User: The target is a DUF4136 domain-containing protein from a Gammaproteobacteria bacterium.

Target sequence: MKLKTILLSGILLFIQYSNAYEPMTEERRLKYIMAVLPDFVSSANYCALIQYTSVEIAPHEIDYEEKQIYHAKVLETFRGPKYKNITFTTSTEVGDGTGINTTPVVITLCHNKEGLWGLGIGSEYPAIKEVIDATKKIVEKTKDQKNFEYCK

Starting binder: MFKKKNFIIQYTEINGRLVRTFQSKDISIRVFRDEKGNLVIHIRARKGDLHAYLEETLPPSETLDDDEVLKLMKEKLKKEKPDLYKALQ

The predicted pose of the binder on its target:
Amino acid sequence: MKLKTILLSGILLFIQYSNAYEPMTEERRLKYIMAVLPDFVSSANYCALIQYTSVEIAPHEIDYEEKQIYHAKVLETFRGPKYKNITFTTSTEVGDGTGINTTPVVITLCHNKEGLWGLGIGSEYPAIKEVIDATKKIVEKTKDQKNFEYCK
Amino acid sequence: MFKKKNFIIQYTEINGRLVRTFQSKDISIRVFRDEKGNLVIHIRARKGDLHAYLEETLPPSETLDDDEVLKLMKEKLKKEKPDLYKALQ
């Protein structure tokens, strides 16, 4: 049967359309997280299990961006310096809000001489065993990595 | 660096809404449906001192796959912010 290309395109379009209409299920969210996790963990030079303690909005330099400052307790460090507490910044769209996750998360951040920063929404993951175990495996597999594309 | 392989592409929830996000070092794209069903694309990009925030809204009948979103972003940056477009290449 040689209908693979047309059917796959139709299936992909229908799947994208269905995603726009339906709320994200936990199963679908986990599937997407696990698929992307290797790229995120290997792209950044700091990775840890954290518990947020507070968030603040910093002054805007650009009208359409919102600069947020997060404070968190570090429960376990997977890559990078072993801090007890961290402060990091993100830059997001105005209107994203300042809600913080009340349960622990796995996060990837960039670290340089000026501090820690995030790439934005989508850089944190649920602190469930499957995610934590996979994160540790990815870190071990990349322990000799010196270049972190998103942190330059 | 406008190719699909240079982006981390995922679905996430932002303010209770399902959003397809495209993230590279310098470019952040969000694709979602508004309350009327329109396809909304937000593009944020920055290189050095150059930056842009661009938006496209398409009718509810439109769907764009990942490659079509990236093509739209590239064309819109090139037209509206040519200096930033050059710097991002």
């Amino acid at each position: 049967m040689k209908l693979k290309t047309i059917l796959l395109s139709g299936i992909l379009l229908f799947i994208q359309y269905s995603n726009a209409y339906e709320p994200m299920t936990e199963e679908r969210r986990l599937k997407y997280i696990m698929a992307v996790l290797p790229d995120f963990v290997s792209s950044a030079n700091y990775c840890a299990l954290i518990q947020y303690t507070s968030v603040e909005i910093a002054p805007h330099e650009i009208d359409y961006e919102e600069k947020q400052i997060y404070h968190a307790k570090v429960l376990e460090t997977f890559r990078g310096p072993k801090y007890k507490n961290i402060t990091f910044t993100t830059s997001t769209e105005v209107g994203d809000g300042t809600g913080i996750n009340t349960t622990p998360v796995v996060i990837t951040l960039c670290h340089n001489k000026e501090g820690l920063w995030g790439l934005g929404i989508g850089s944190e993951y649920p602190a469930i065993k499957e995610v934590i175990d996979a994160t540790k495996k990815i870190v071990e597999k990349t322990k000799d990595q010196k270049n972190f594309e998103y942190c330059k | 660096m406008f190719k699909k392989k240079n982006f981390i592409i995922q679905y996430t929830e932002i303010n209770g809404r399902l959003v397809r996000t495209f993230q590279s070092k310098d470019i952040s794209i969000r694709v979602f449906r508004d309350e009327k069903g329109n396809l909304v694309i937000h593009i944020r990009a920055r290189k050095g001192d150059l930056h842009a925030y661009l938006e496209e809204t398409l009718p509810p009948s439109e769907t764009l796959d990942d490659d079509e979103v990236l093509k739209l972003m590239k064309e819109k940056l090139k037209k509206e912010k040519p200096d930033l477009y050059k710097a991002l290449q």

All structures and binding outcomes here come from prediction, not measurement.

What happens with valine in place of the binder's Thr21, isoleucine in place of Gln23 and arginine in place of Lys25?

Model: Predicted binding is essentially unchanged. Ile23 rests against target Leu119, which glutamine only grazed, and Val21 just reaches target Ile121. Arg25 lies against target Lys152, as lysine did. The starting binder remains the best design so far.

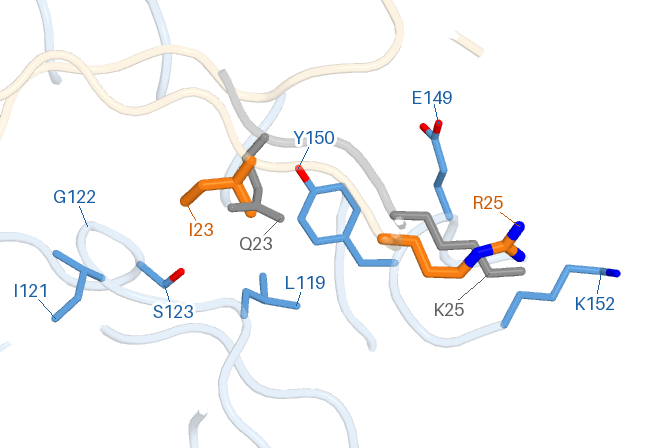
Isoleucine in place of Gln23 and arginine in place of Lys25, with old side chains gray, new ones orange and target residues, including Leu119, Tyr150 and Lys152, blue. Here and below, any dashes link polar atoms that lie close in one sampled model; only those that persist from model to model count as bonds in the text.

User: What about aspartate in place of Phe7, leucine in place of Arg33 and isoleucine in place of Arg46?

Model: This is expected to be a weaker binder, so it is dropped. Ile46 trades a salt bridge with target Glu65 for packing against it and Ile62, while positions 7 and 33 remain marginal. Binder Gln10 also loses its hydrogen bond to the target's Gly122 backbone. Either loss could contribute.

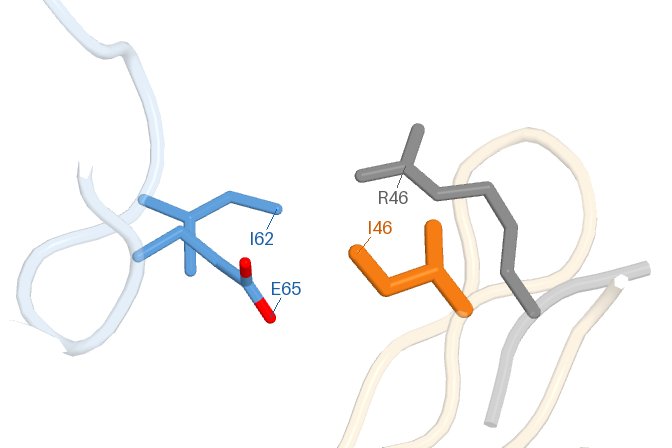
Isoleucine in place of Arg46, with target Ile62 and Glu65.

User: And valine in place of Thr63?

Model: It is predicted to be harmless, but is not kept. Neither side chain at this loop position makes lasting contact with the target.

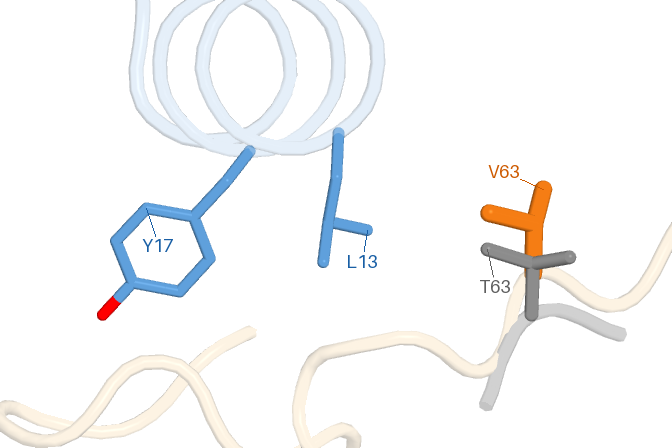
Valine in place of Thr63, with target Leu13 and Tyr17.

User: What does lysine in place of Leu50 do?

Model: The predicted effect is neutral, and leucine stays. This strand position has no stable target contact either way. Nearby, binder Tyr53 gains a hydrogen bond to target Glu93, while binder His42 stops packing against it.

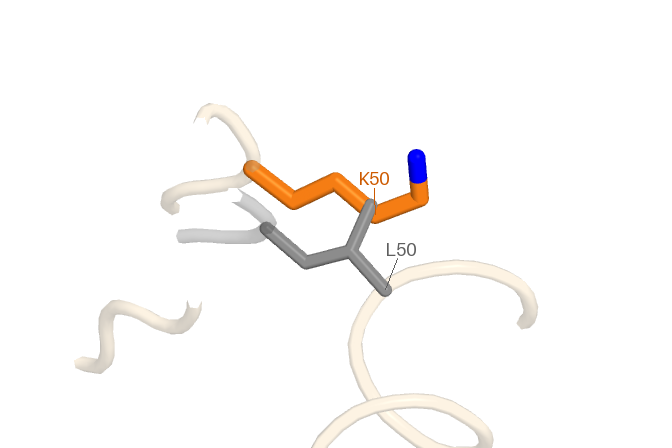
Lysine in place of Leu50, with no target residue close enough to show.

User: How about asparagine in place of Arg44?

Model: Predicted binding is about the same, so arginine stays. On the target, it forms a salt bridge with Glu65, bonds to the Ser91 backbone and lies against Thr92 and Glu93. Asparagine offers just a hydrogen bond to Glu93. New hydrogen bonds from binder Gln23 to target Leu119 and Tyr150 may compensate.

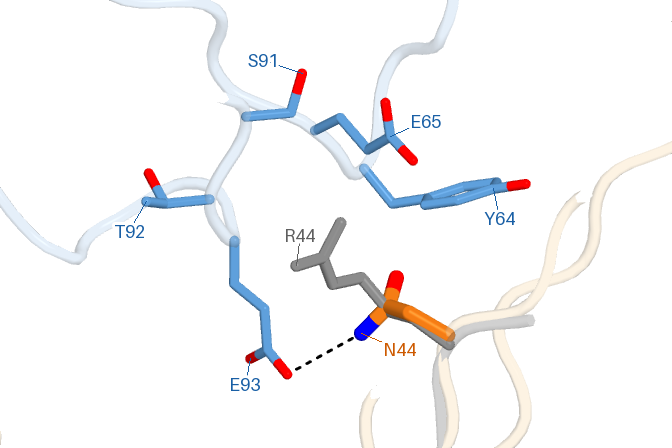
Asparagine in place of Arg44, with target Glu65, Ser91, Thr92 and Glu93.

User: The next step puts tyrosine in place of Arg46. What follows?

Model: The mutation is predicted to be harmless, and is not adopted. Binder positions 46 and 44 both lose their salt bridges to target Glu65, but tyrosine settles against target Ile62, Tyr64 and Glu65. Its broad ring may make up for the lost charge pairing.

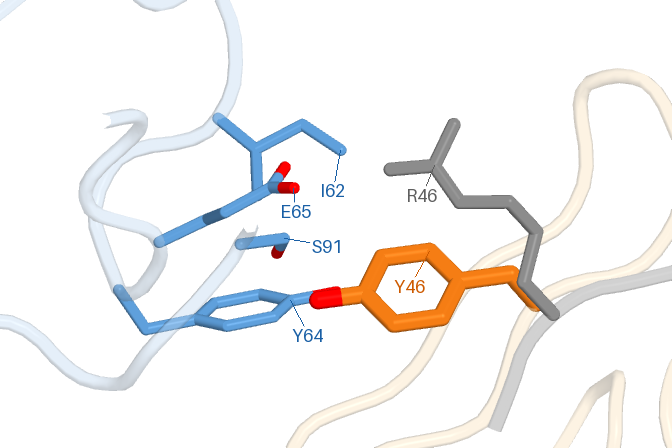
Tyrosine in place of Arg46, with target Ile62, Tyr64 and Glu65.

User: What about serine in place of Ile8, alanine in place of Arg30 and glutamate in place of Leu64?

Model: Predicted binding is greatly reduced, and the set is discarded. Ile8 had packed against target Tyr150, Arg30 had paired with target Glu93 and Asp96, and Leu64 had no lasting contact. The variant cannot be placed reliably on the target, so the first two mutations are only suspects.

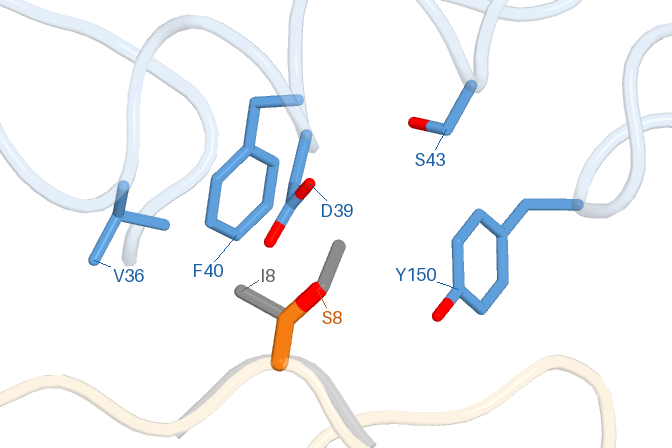
Serine in place of Ile8, overlaid on the earlier design's pose, with target Asp39, Phe40 and Tyr150.

User: And valine in place of Tyr53, leucine in place of Thr63 and tyrosine in place of Asp65?

Model: The predicted effect is strongly negative, so none is kept. Of the original residues, only Tyr53 had a steady partner, target Tyr64. Losing that aromatic contact is a plausible cause, but the mutations come together and the variant's bound position is uncertain.

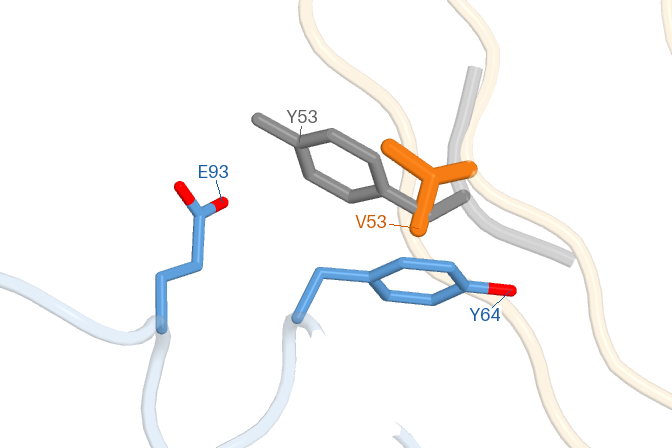
Valine in place of Tyr53, with target Tyr64 and Glu93.

User: What happens with tyrosine in place of Arg33?

Model: Predicted binding is roughly unchanged, and Arg33 stays. Arginine only brushed target Ala20, whereas tyrosine sits against both Ala20 and Tyr21. Extra contact does not always bring a predicted gain.

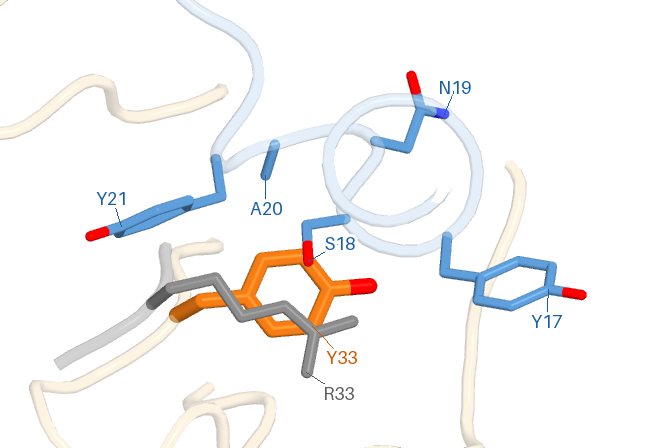
Tyrosine in place of Arg33, with target Tyr17, Ala20 and Tyr21.

User: And glycine in place of Arg30?

Model: This is predicted to be very harmful, and is rejected. No dependable bound arrangement emerges. As a lone mutation, it suggests that arginine's salt bridges to target Glu93 and Asp96 anchor the binder, which also fits the earlier set containing alanine here. Glycine may additionally loosen the strand.

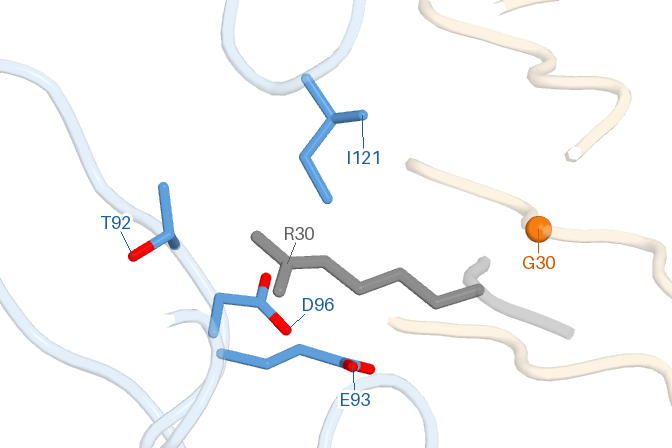
Glycine in place of Arg30, with target Glu93 and Asp96.

User: What does tyrosine in place of Ser24 do?

Model: The variant is expected to bind about as well, and is not carried forward. Serine skimmed target Tyr150, and the larger ring still only skims Tyr150 and Glu149. Binder Lys25 gains a salt bridge to target Glu149, without evident benefit.

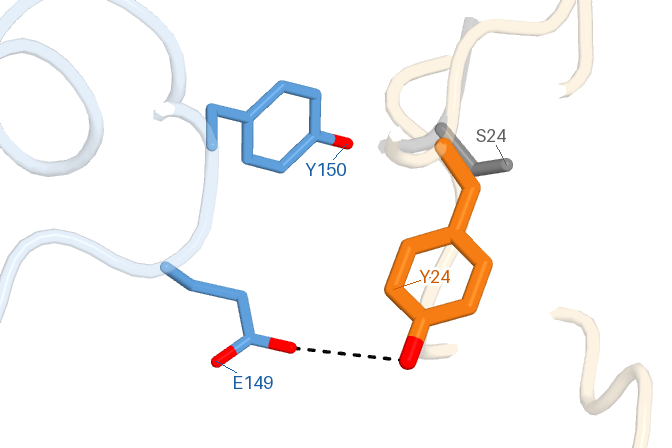
Tyrosine in place of Ser24, with target Glu149 and Tyr150.

User: How about valine in place of Thr12, isoleucine in place of Gln23, arginine in place of His42 and valine in place of Thr63?

Model: Predicted binding is improved, making this the best design so far. Val12 and Ile23 turn glancing contacts into packing against target Gly122 and Leu119, respectively, while Val63 has no steady partner. Arg42 replaces histidine's hydrogen bond and packing at target Glu93 with a salt bridge, and binder Tyr53 gains a hydrogen bond there.

Positive charge should suit that acidic patch. Since Ile23 and Val63 appeared in neutral steps, Arg42 and Val12 are likelier contributors, though neither is tested alone.

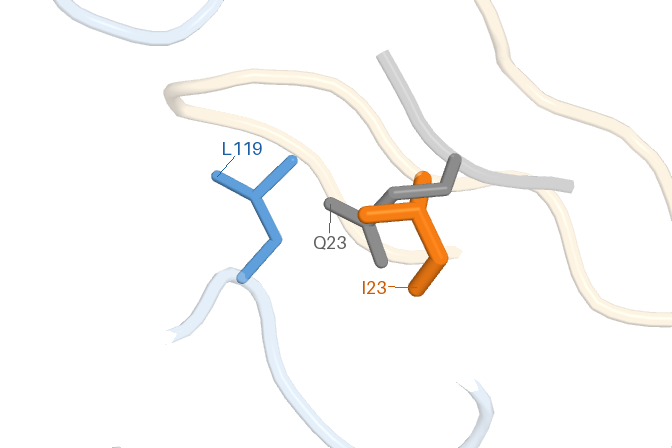
Isoleucine in place of Gln23, with target Leu119.

User: On that design, what about histidine in place of Gln10?

Model: It is predicted to be helpful, and joins the best design so far. Glutamine lay against target Val36 and hydrogen-bonded to the Gly122 backbone. Histidine gives up that bond but packs against Val36, Phe40 and Gly122, suggesting that a flat ring suits this largely nonpolar patch. Binder Ile23 also gains packing against target Gly120, while binder Val12 eases away from Gly122.

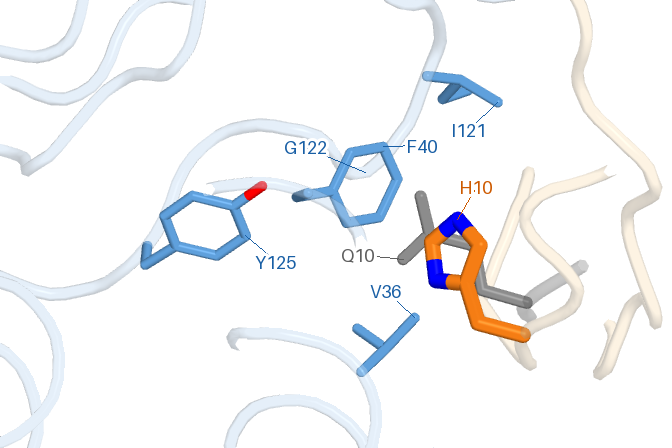
Histidine in place of Gln10, with target Val36, Phe40 and Gly122.

User: What follows from serine in place of Val12, proline in place of Leu18, aspartate in place of Lys36 and phenylalanine in place of Arg44?

Model: A much weaker binder is expected, and the set is dropped. The binder shifts on the target. Phe44 still meets target Tyr64 and Glu65, but loses the Glu65 salt bridge and the hydrogen bonds to Ser91. The other positions lose light contacts, and proline may disrupt its strand. Asparagine was tolerated at position 44, so losing arginine may not be the whole explanation.

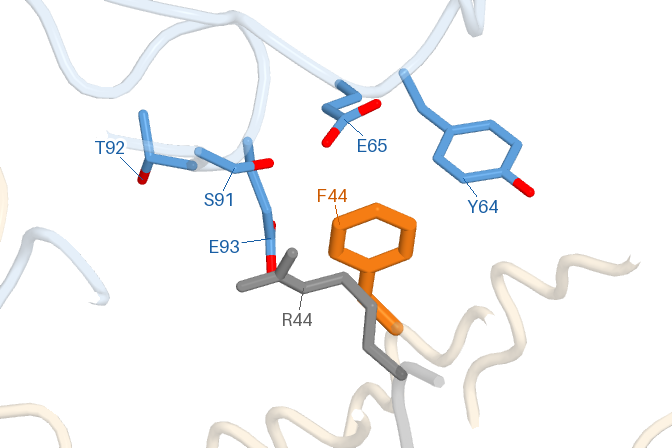
Phenylalanine in place of Arg44, with target Tyr64, Glu65 and Ser91.

User: And threonine in place of Ile8, serine in place of Val12, alanine in place of Ile23 and glutamate in place of Pro60?

Model: Predicted binding is sharply reduced, so these are left behind. Ala23 loses isoleucine's packing against target Gly120. Thr8 keeps target Phe40 and exchanges Asp39 for Tyr150, Ser12 remains marginal, and Glu60 reaches target Tyr17. Making three hydrophobic strand residues smaller or more polar probably undermines this face, though no single mutation can be blamed.

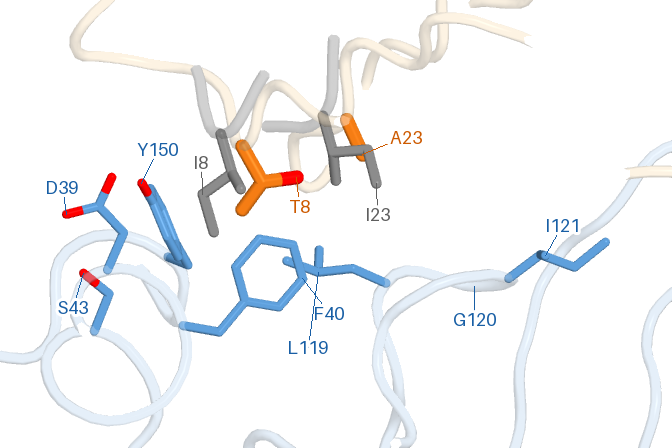
Threonine in place of Ile8 and alanine in place of Ile23, with target Asp39, Phe40, Gly120 and Tyr150.

User: What about valine in place of Thr21, arginine in place of Lys25 and arginine in place of Lys74?

Model: The predicted effect is positive, and all three are kept. Their own contacts do not explain it. Val21 grazes target Ile121 as threonine did, Arg25 loses lysine's hydrogen bond and close packing with target Lys152, and helix position 74 has no stable contact.

The gain may be indirect, since binder His10 now meets target Tyr32 and bonds to the Gly122 backbone. Val21 and Arg25 were part of the neutral first step, so Arg74 or the changed background may matter.

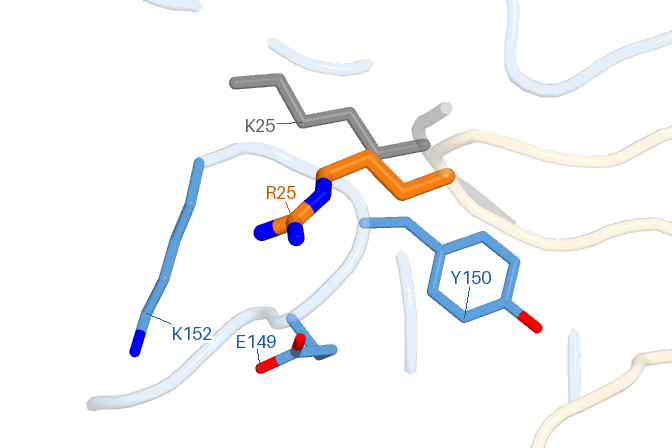
Arginine in place of Lys25, with target Glu149, Tyr150 and Lys152.

User: Which design is best overall, and what does this target want?

Model: The design from that step is best, with predicted binding greatly improved over the start. Its new residues are His10, Val12, Val21, Ile23, Arg25, Arg42, Val63 and Arg74.

Final binder: MFKKKNFIIHYVEINGRLVRVFISRDISIRVFRDEKGNLVIRIRARKGDLHAYLEETLPPSEVLDDDEVLKLMREKLKKEKPDLYKALQ

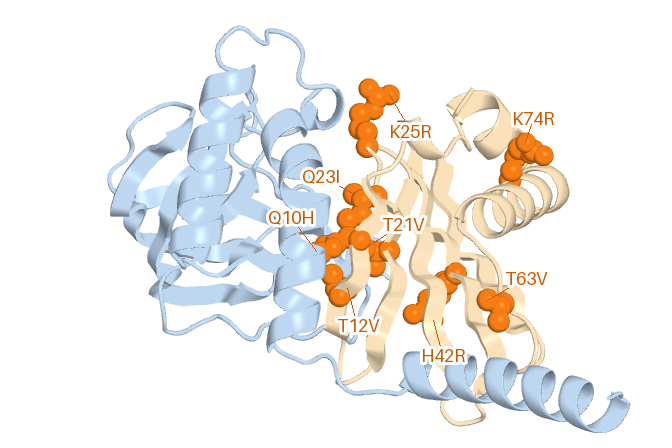
The final complex, with the target pale blue, the binder pale orange and side chains that differ from the start as orange spheres.

The predictions favor strands that combine positive charge with nonpolar packing. Binder Arg30, paired with target Glu93 and Asp96, is the clearest anchor, and Arg42 joins it at Glu93. Binder Arg44 and Arg46 pair with target Glu65, although asparagine at 44 or tyrosine at 46 is tolerated. Beside them, the rings of binder His51 and Tyr53 meet target Tyr64.

For the nonpolar surface, the predictions favor histidine at binder position 10, against target Tyr32, Ile33, Val36, Phe40 and Gly122. Combined mutations also point to isoleucine at 8 and 23, which both meet target Phe40 and hydrogen-bond to Tyr150 through their backbones.

Above all, the predictions argue against stripping away the Arg30 side chain. Less certainly, they disfavor small or polar residues at 8, 12 and 23 together, losing the ring at 53, and proline within a strand.